# Designing a nanobody against MecI

The target is the methicillin resistance regulatory protein MecI from Gammaproteobacteria.

Target sequence: MMEKYQLTPVEHELMEIIWKLGQGTVRDVIACLHPTRHLAYTSVSTILRILQQKNILKAVKAGKQHIYQPLLSKETYAAHSVKNMVKQVFAGDSVNLVAYLVNKNDLSLDDIQAIQTLLESKKKELGK

Starting nanobody sequence: EVQLVESGGGLVQAGGSLRLSCVASGITFSNHALAWYRQPPGNERDWVATITPSGTLYADSVKGRFTVSRDNAKNTLYLQMNSLEPEDTATYYCWDSDNKIWGQGTLVTVSS

Co-folded model of the target and the binder:
């Protein structure tokens, strides 16, 4: 579970491309890299194959090439990443994460109002 | 000689539309991954849109307003730009990812 949801920076970069495309070949992924990004075809091919071996992607054969499709959704990855950050950085206390975001961020007054509204809605849901 | 030549740029009012073309000579675009980039005055080139055999992808700033397409018989890449804003002012470049070749650019100016 933990290893499946941990992506290296390069793996995450490639996954972002696949999530935006919906699916893609190695060539499609390379085409979506910024021209100044220097990743060799073989490096991208190897990383996508590793992600497929980890069941983060699946490979579907289309003619002589493979099309990679995400098995791990961006939403699932994000949820796991937040959960792991709370455990690893905020001592398992989600209140500490929230306090950090409120105190250390460039939140606008509109952002603060939106957060306040969300908290009041959640408070009602929990029976307060 | 391999060349990519953009055309269709010009001056347009905010809210207007333009269609850019990029014609290749000396190569064919068939099955290539192709993209549009733009360079606002005094800034770096920013990605706009990509078309591959598998589909299309757009920068968030242009999604819903711009459409990339291709005509393989004419060896031409297109960018349809609708609802243009002054922030769209830039030199637009065609990029062939397979051959690593830039076009010469075509200037688009959007006045308010």

The site on the target comprises Lys20, Leu21, Arg27, Asp28, Ile30, Ala31 and Cys32 in helices, and Gln23, Gly24, Leu33, His34 and Pro35 in loops. Numbering is sequential along each chain, not by an antibody scheme.

All structures and outcomes here are computed, and none is confirmed by experiment. Each candidate carries mutations in the binder and is compared with the parent sequence, the best design so far. The starting nanobody has no reliably predicted binding position, so its contacts are unknown.

## T50W/T52Y/D98N

Two CDR2 threonines become aromatic, and Asp98 in CDR3 loses its charge. Predicted affinity decreases relative to the parent sequence. No dependable complex emerges to explain why.

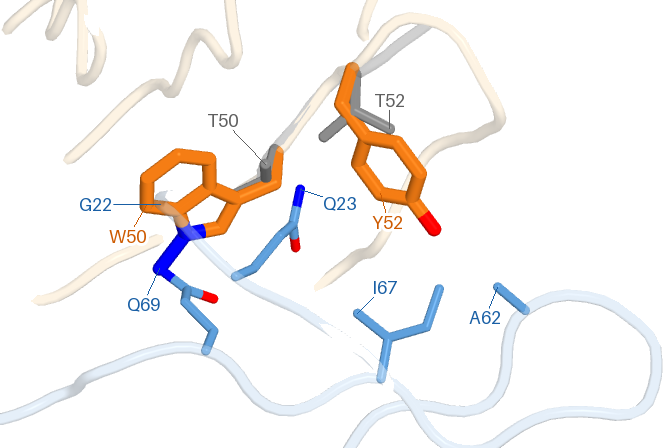
T50W/T52Y in overlay near target Gln23, Ile67 and Gln69, with old side chains gray, new ones orange and target residues blue. The close-ups each come from a single predicted structure, whose polar contacts are dashed; the text follows the consensus of the predictions, so the two can differ.

## N31E/H32E

Two neighboring CDR1 residues become glutamate. Put simply, the binder is predicted to stick less tightly. Its placement remains uncertain.

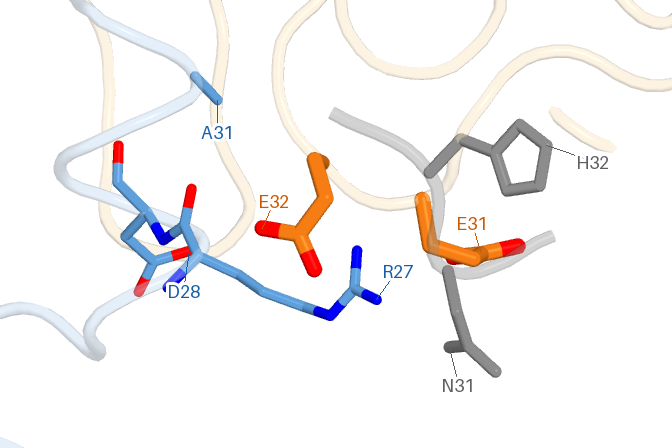
N31E/H32E with target Arg27, Asp28 and Ala31.

## H32Q/T50Y/L57E

CDR1 gains an amide, and CDR2 a ring and an acid. With these in place, modelled binding is weaker, again without interpretable contacts.

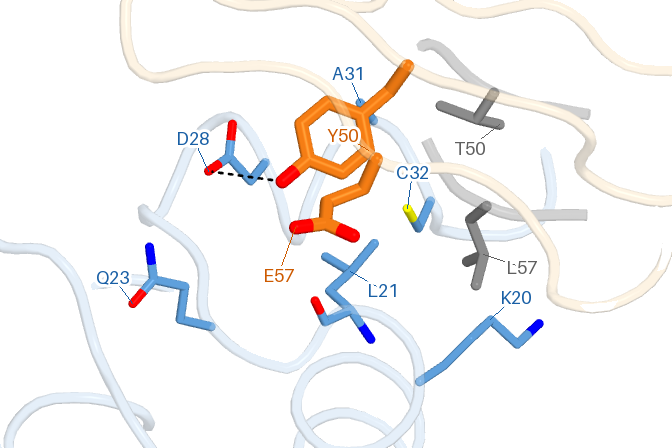
T50Y/L57E with target Lys20, Leu21 and Cys32.

## A33F/L57H/K100R

One residue changes in each CDR. The combination is predicted to be detrimental, and the binding position stays unresolved.

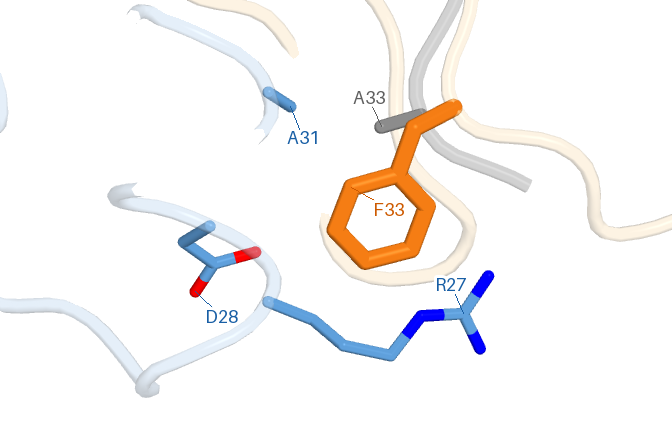
A33F with target Arg27, Asp28 and Ala31.

## T50Y/S54K

Two small CDR2 residues become tyrosine and lysine. Carrying them, the nanobody is expected to bind worse, and it still has no clear placement.

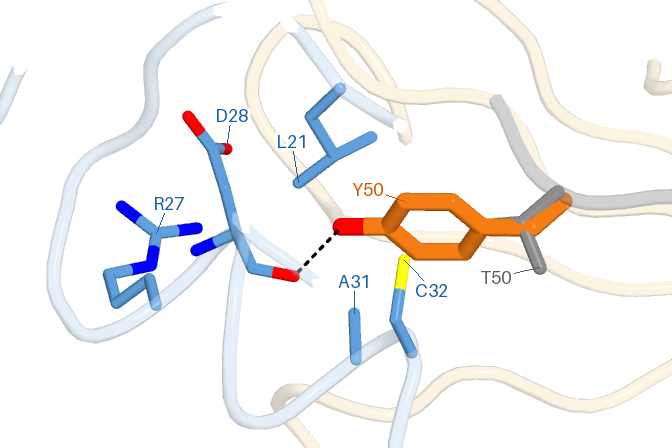
T50Y with target Leu21, Ala31 and Cys32.

## T52V/L57I

In CDR2, Thr52 trades its hydroxyl for a methyl, and Leu57 becomes its isomer. Predicted binding is far stronger, and this candidate becomes the parent sequence.

A defined interface appears. Val52 rests against target Leu21 and Asp28, and Ile57 against target Lys20, Leu21 and Cys32. These compact, beta-branched side chains probably suit the nonpolar patch around Leu21, though neither mutation can be credited alone.

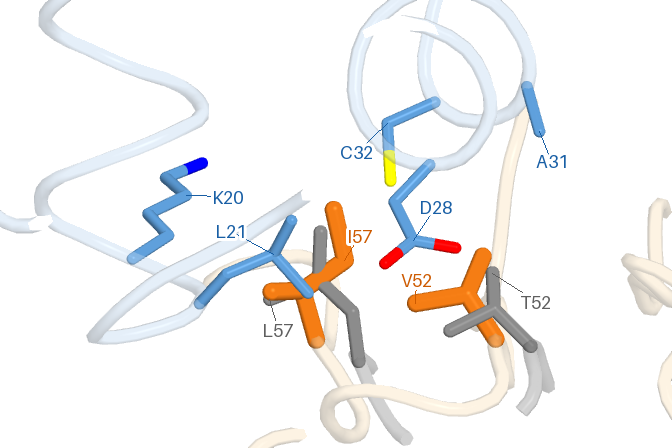
T52V/L57I with target Lys20, Leu21, Asp28 and Cys32.

## H32W/V52N

His32 in CDR1 grazes target Arg27, while Val52 covers target Leu21 and Asp28. Following these mutations, predicted affinity decreases sharply.

The binder loses its defined position. Asparagine may be too polar for the patch, or tryptophan too bulky for its surroundings.

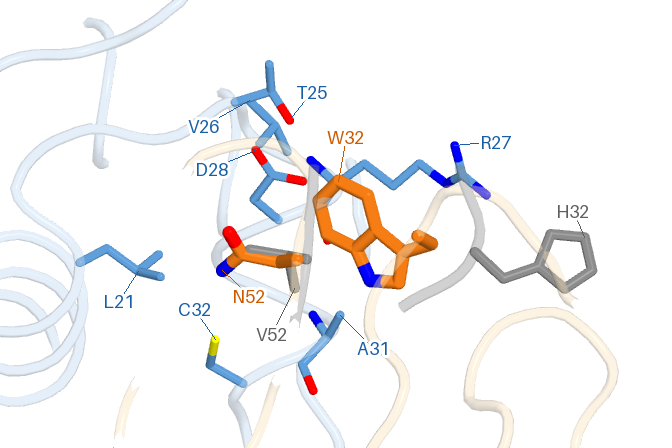
H32W/V52N in overlay near target Leu21, Arg27 and Asp28.

## S54K/I57F/S97R

Ser54 hydrogen-bonds to the target's Asp28 and Gln23 backbone, Ile57 sits on the nonpolar patch, and Ser97 in CDR3 meets target Ala31. The mutated binder is predicted to stick far less tightly.

No reliable complex remains. All three replacements are larger, so crowding is plausible.

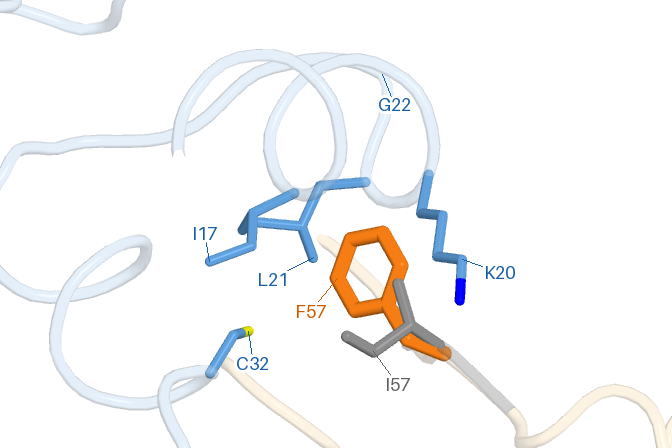
I57F in overlay near target Lys20, Leu21 and Cys32.

## H32D/V52T/S97D

The outgoing His32, Val52 and Ser97 lie by target Arg27, Leu21 and Ala31, respectively. With two aspartates added and threonine restored, computed binding is weaker.

The binder docks differently: Thr52 contacts and hydrogen-bonds to target Gln23, Asp97 meets target Val60, and Asp32 has no stable partner. The added polarity may disfavor the earlier arrangement.

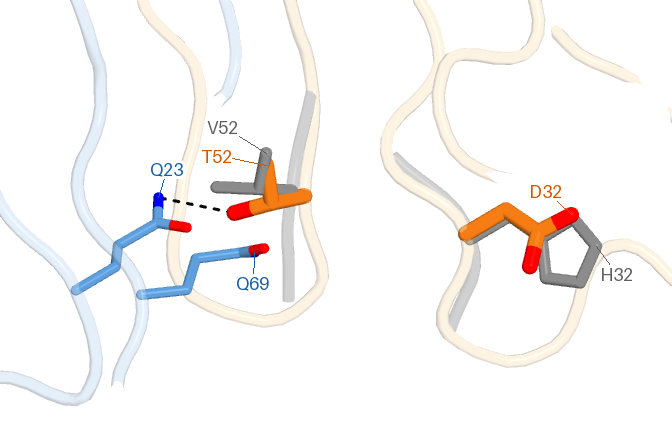
H32D/V52T in overlay near target Gln23 and Gln69.

## A33D/V52M/G55Y

Ala33 in CDR1 touches target Ala31, while Val52 and, faintly, Gly55 in CDR2 touch target Leu21. The mutations are predicted to be highly detrimental.

Placement becomes uncertain, perhaps because these positions leave little room for larger side chains.

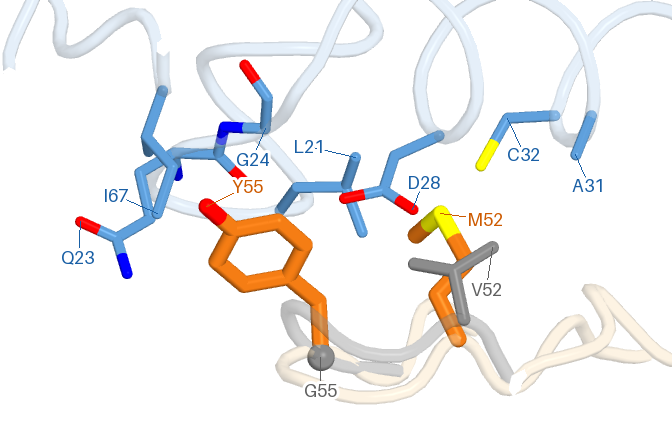
V52M/G55Y in overlay near target Leu21, Gln23 and Asp28.

## P53R/S54G/I57N

In CDR2, Pro53 brushes target Asp28, Ser54 supplies hydrogen bonds, and Ile57 covers the nonpolar patch. Carrying the replacements, the nanobody is expected to bind much worse.

It has no settled position. Losing the hydroxyl, the hydrophobic contact or proline's rigidity could each contribute.

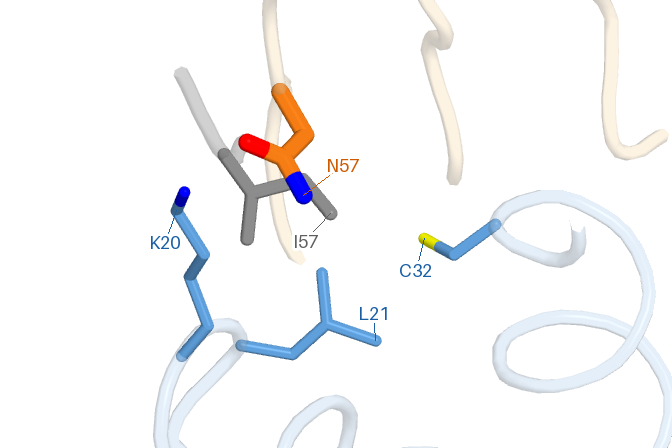
I57N with target Lys20, Leu21 and Cys32.

## S30G/A33G/S97N

Ser30 in CDR1 has no consistent partner, while Ala33 and Ser97 both rest on target Ala31. Predicted binding is stronger, and these mutations join T52V/L57I in the parent sequence.

Gly30 stays unengaged, Gly33 only skims target Ala31, and Asn97 maintains contact with that alanine. The binder's unchanged Asn31 gains a hydrogen bond to target Arg27. The glycines may let CDR1 adjust to form it, but the three effects cannot be separated.

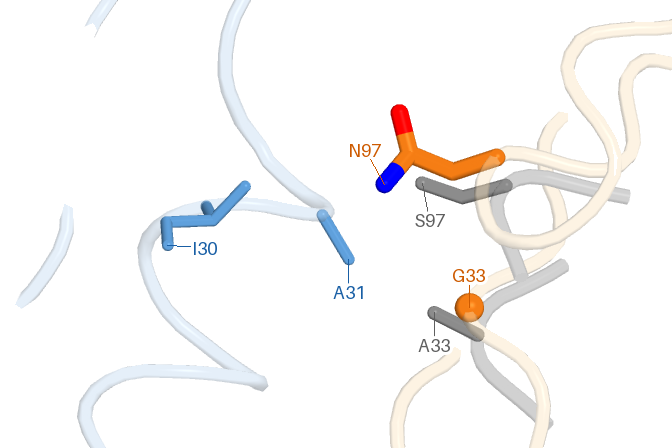
A33G/S97N with target Ile30 and Ala31.

## N31D/H32Y/V52L

Asn31 bonds to target Arg27, His32 grazes it, and Val52 lies on target Leu21 and Asp28. With these mutations in place, modelled binding is weaker.

Tyr32 lies against target Arg27, Asp28 and Ala31, and binder Trp47 reaches target Lys20. However, Asp31 disengages, Leu52 makes only glancing contacts, Thr50 leaves target Cys32, and Ser54 loses its hydrogen bonds. A loosened CDR2 probably helps outweigh the gains.

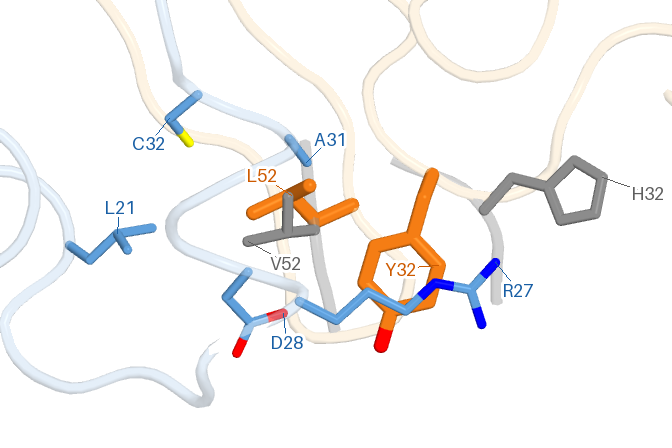
H32Y/V52L with target Leu21, Arg27, Asp28 and Ala31.

## G33Y/Y58F

Gly33 lightly touches target Ala31, as Tyr58 in CDR2 does target Lys20. This pair of mutations is predicted to be strongly detrimental.

Tyr33 contacts target Arg27, Asp28 and Ala31 and hydrogen-bonds to Asp28, while Phe58 remains marginal. Binder Asn31 loses its bond to Arg27, suggesting that the new ring disturbs CDR1. Added contacts need not improve a design.

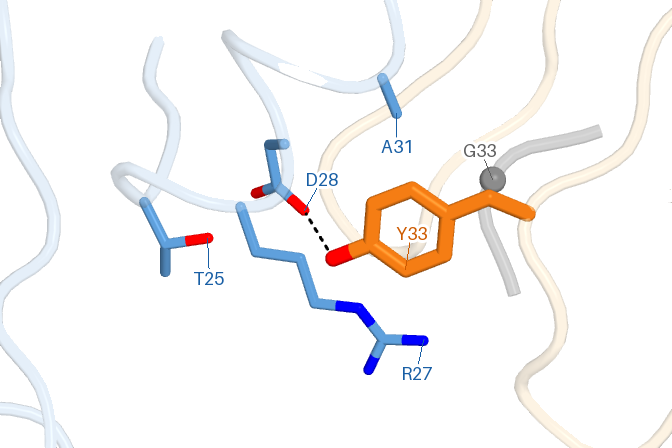
G33Y with target Arg27, Asp28 and Ala31.

## S54G/N97K/D98Q

Ser54 bonds to target Gln23 and Asp28, Asn97 touches target Ala31, and Asp98 forms a salt bridge with target Arg27. Computed affinity decreases greatly after these mutations.

Lys97 retains the alanine contact and hydrogen-bonds to the target backbone at His34, Pro35 and Arg37. Gly54 offers only a backbone bond to Asp28, and neither Gln98 nor binder Asn31 holds Arg27. The new bonds apparently cannot replace those lost.

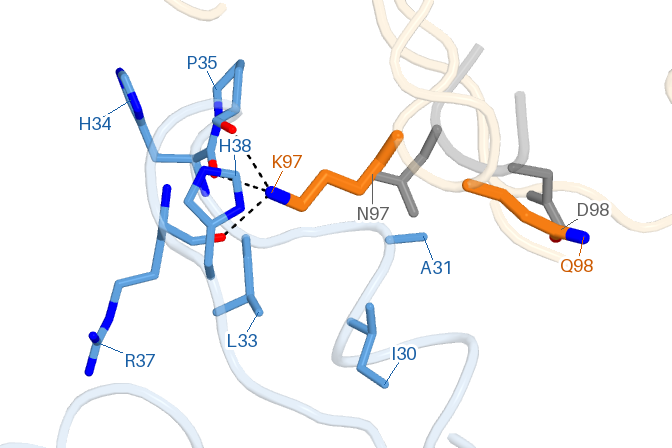
N97K/D98Q with target Ala31, His34, Pro35 and Arg37.

## T50L/I57Y

Thr50 and Ile57 both contact target Cys32, with Ile57 extending to target Lys20 and Leu21. Put simply, the mutations are predicted to make the binder stick far less tightly.

No trustworthy placement remains, suggesting that this patch requires a particular shape as well as hydrophobicity.

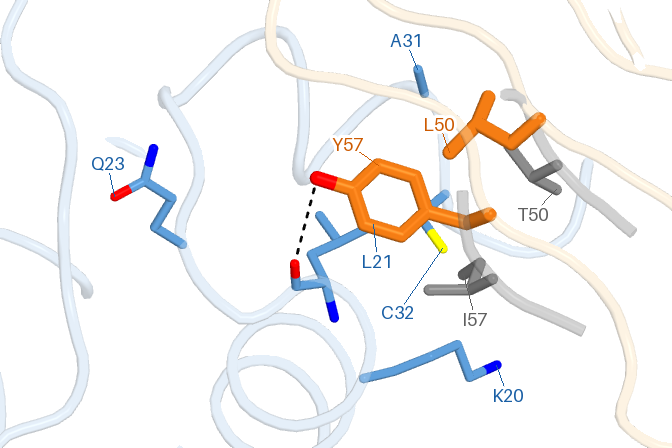
T50L/I57Y in overlay near target Lys20, Leu21 and Cys32.

## N31T/G33S/D98L

Asn31 and Asp98 both hold target Arg27, and Gly33 skims target Ala31. With all three replaced, predicted binding is weaker.

Thr31 has no stable partner, and Ser33 brushes target Asp28 and Ala31. Leu98 leans on target Ile30, whose backbone now bonds to binder Asn97. Releasing Arg27 probably costs more than these contacts return.

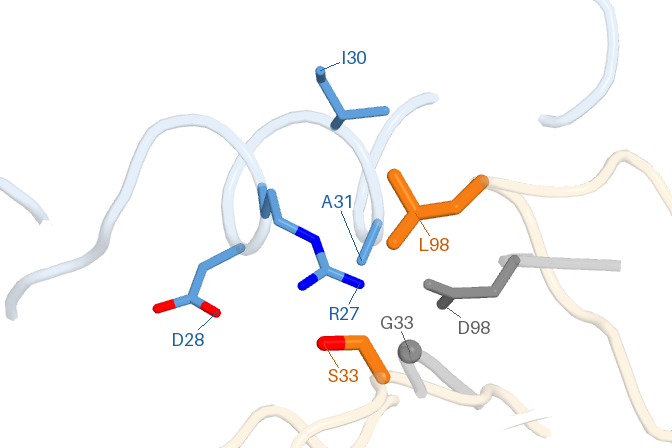
G33S/D98L with target Arg27, Asp28, Ile30 and Ala31.

## Y58D/W95Y/D98Q

Tyr58 grazes target Lys20, Trp95 in CDR3 lies against target Pro35, and Asp98 pairs with target Arg27. These mutations are predicted to be detrimental.

Tyr95 preserves the proline contact, but Asp58 disengages, Gln98 scarcely reaches Arg27, and binder Asn31 loses its bond there. A weakened hold on the arginine is again a likely cause.

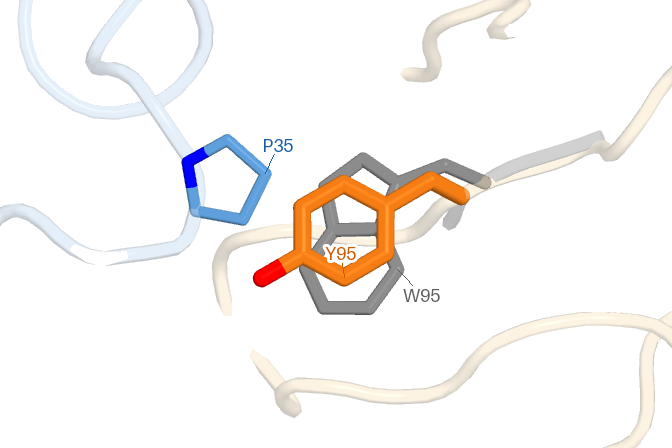
W95Y with target Pro35.

## N31Y/P53V/G55S

Asn31 bonds to target Arg27, while Pro53 and Gly55 brush target Asp28 and Leu21, respectively. Carrying the mutations, the nanobody is expected to bind much worse.

Each new residue only grazes the same partner, while binder Thr50 and Val52 lose their packing against target Cys32 and Leu21. Replacing proline and glycine may reshape CDR2, compounding the lost hydrogen bond.

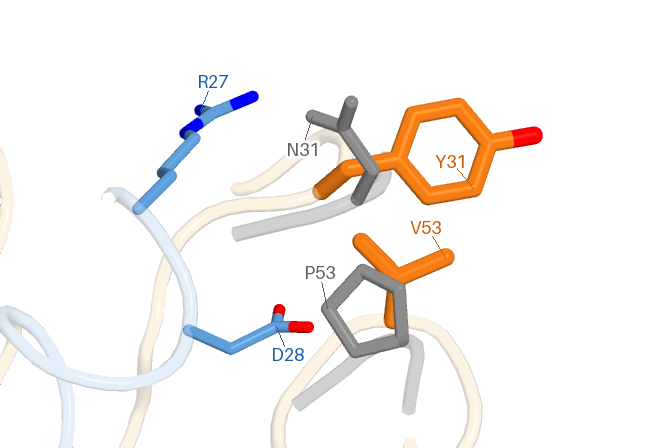
N31Y/P53V with target Arg27 and Asp28.

## What MecI wants from a binder

The best design carries S30G/A33G/T52V/L57I/S97N. It is predicted to bind far better than the starting nanobody, with moderate confidence in the modelled interface.

Final sequence: EVQLVESGGGLVQAGGSLRLSCVASGITFGNHGLAWYRQPPGNERDWVATIVPSGTIYADSVKGRFTVSRDNAKNTLYLQMNSLEPEDTATYYCWDNDNKIWGQGTLVTVSS

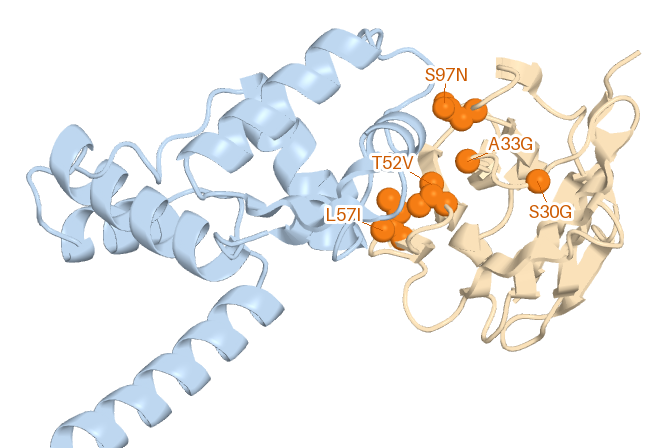
The final complex, with the target pale blue, the binder pale orange and side chains that differ from the start as orange spheres.

The predictions favor compact, branched hydrophobic residues at binder positions 52 and 57, covering target Leu21 and Cys32 together with Thr50. Beside them, the small hydroxyl-bearing Ser54 suits the target's Asp28 and Gln23 backbone. Target Arg27 is held by an amide at binder position 31 and an acid at 98. Binder Asn97 meets target Ala31, and the aromatic Trp95 joins framework Tyr37 and Trp102 around target Pro35.

The predictions disfavor bulky or polar replacements at binder positions 52 and 57, larger residues at 33 and 50, and trading the Arg27 or Ser54 bonds for contacts elsewhere. Because every candidate combines mutations, these preferences for individual positions remain inferences.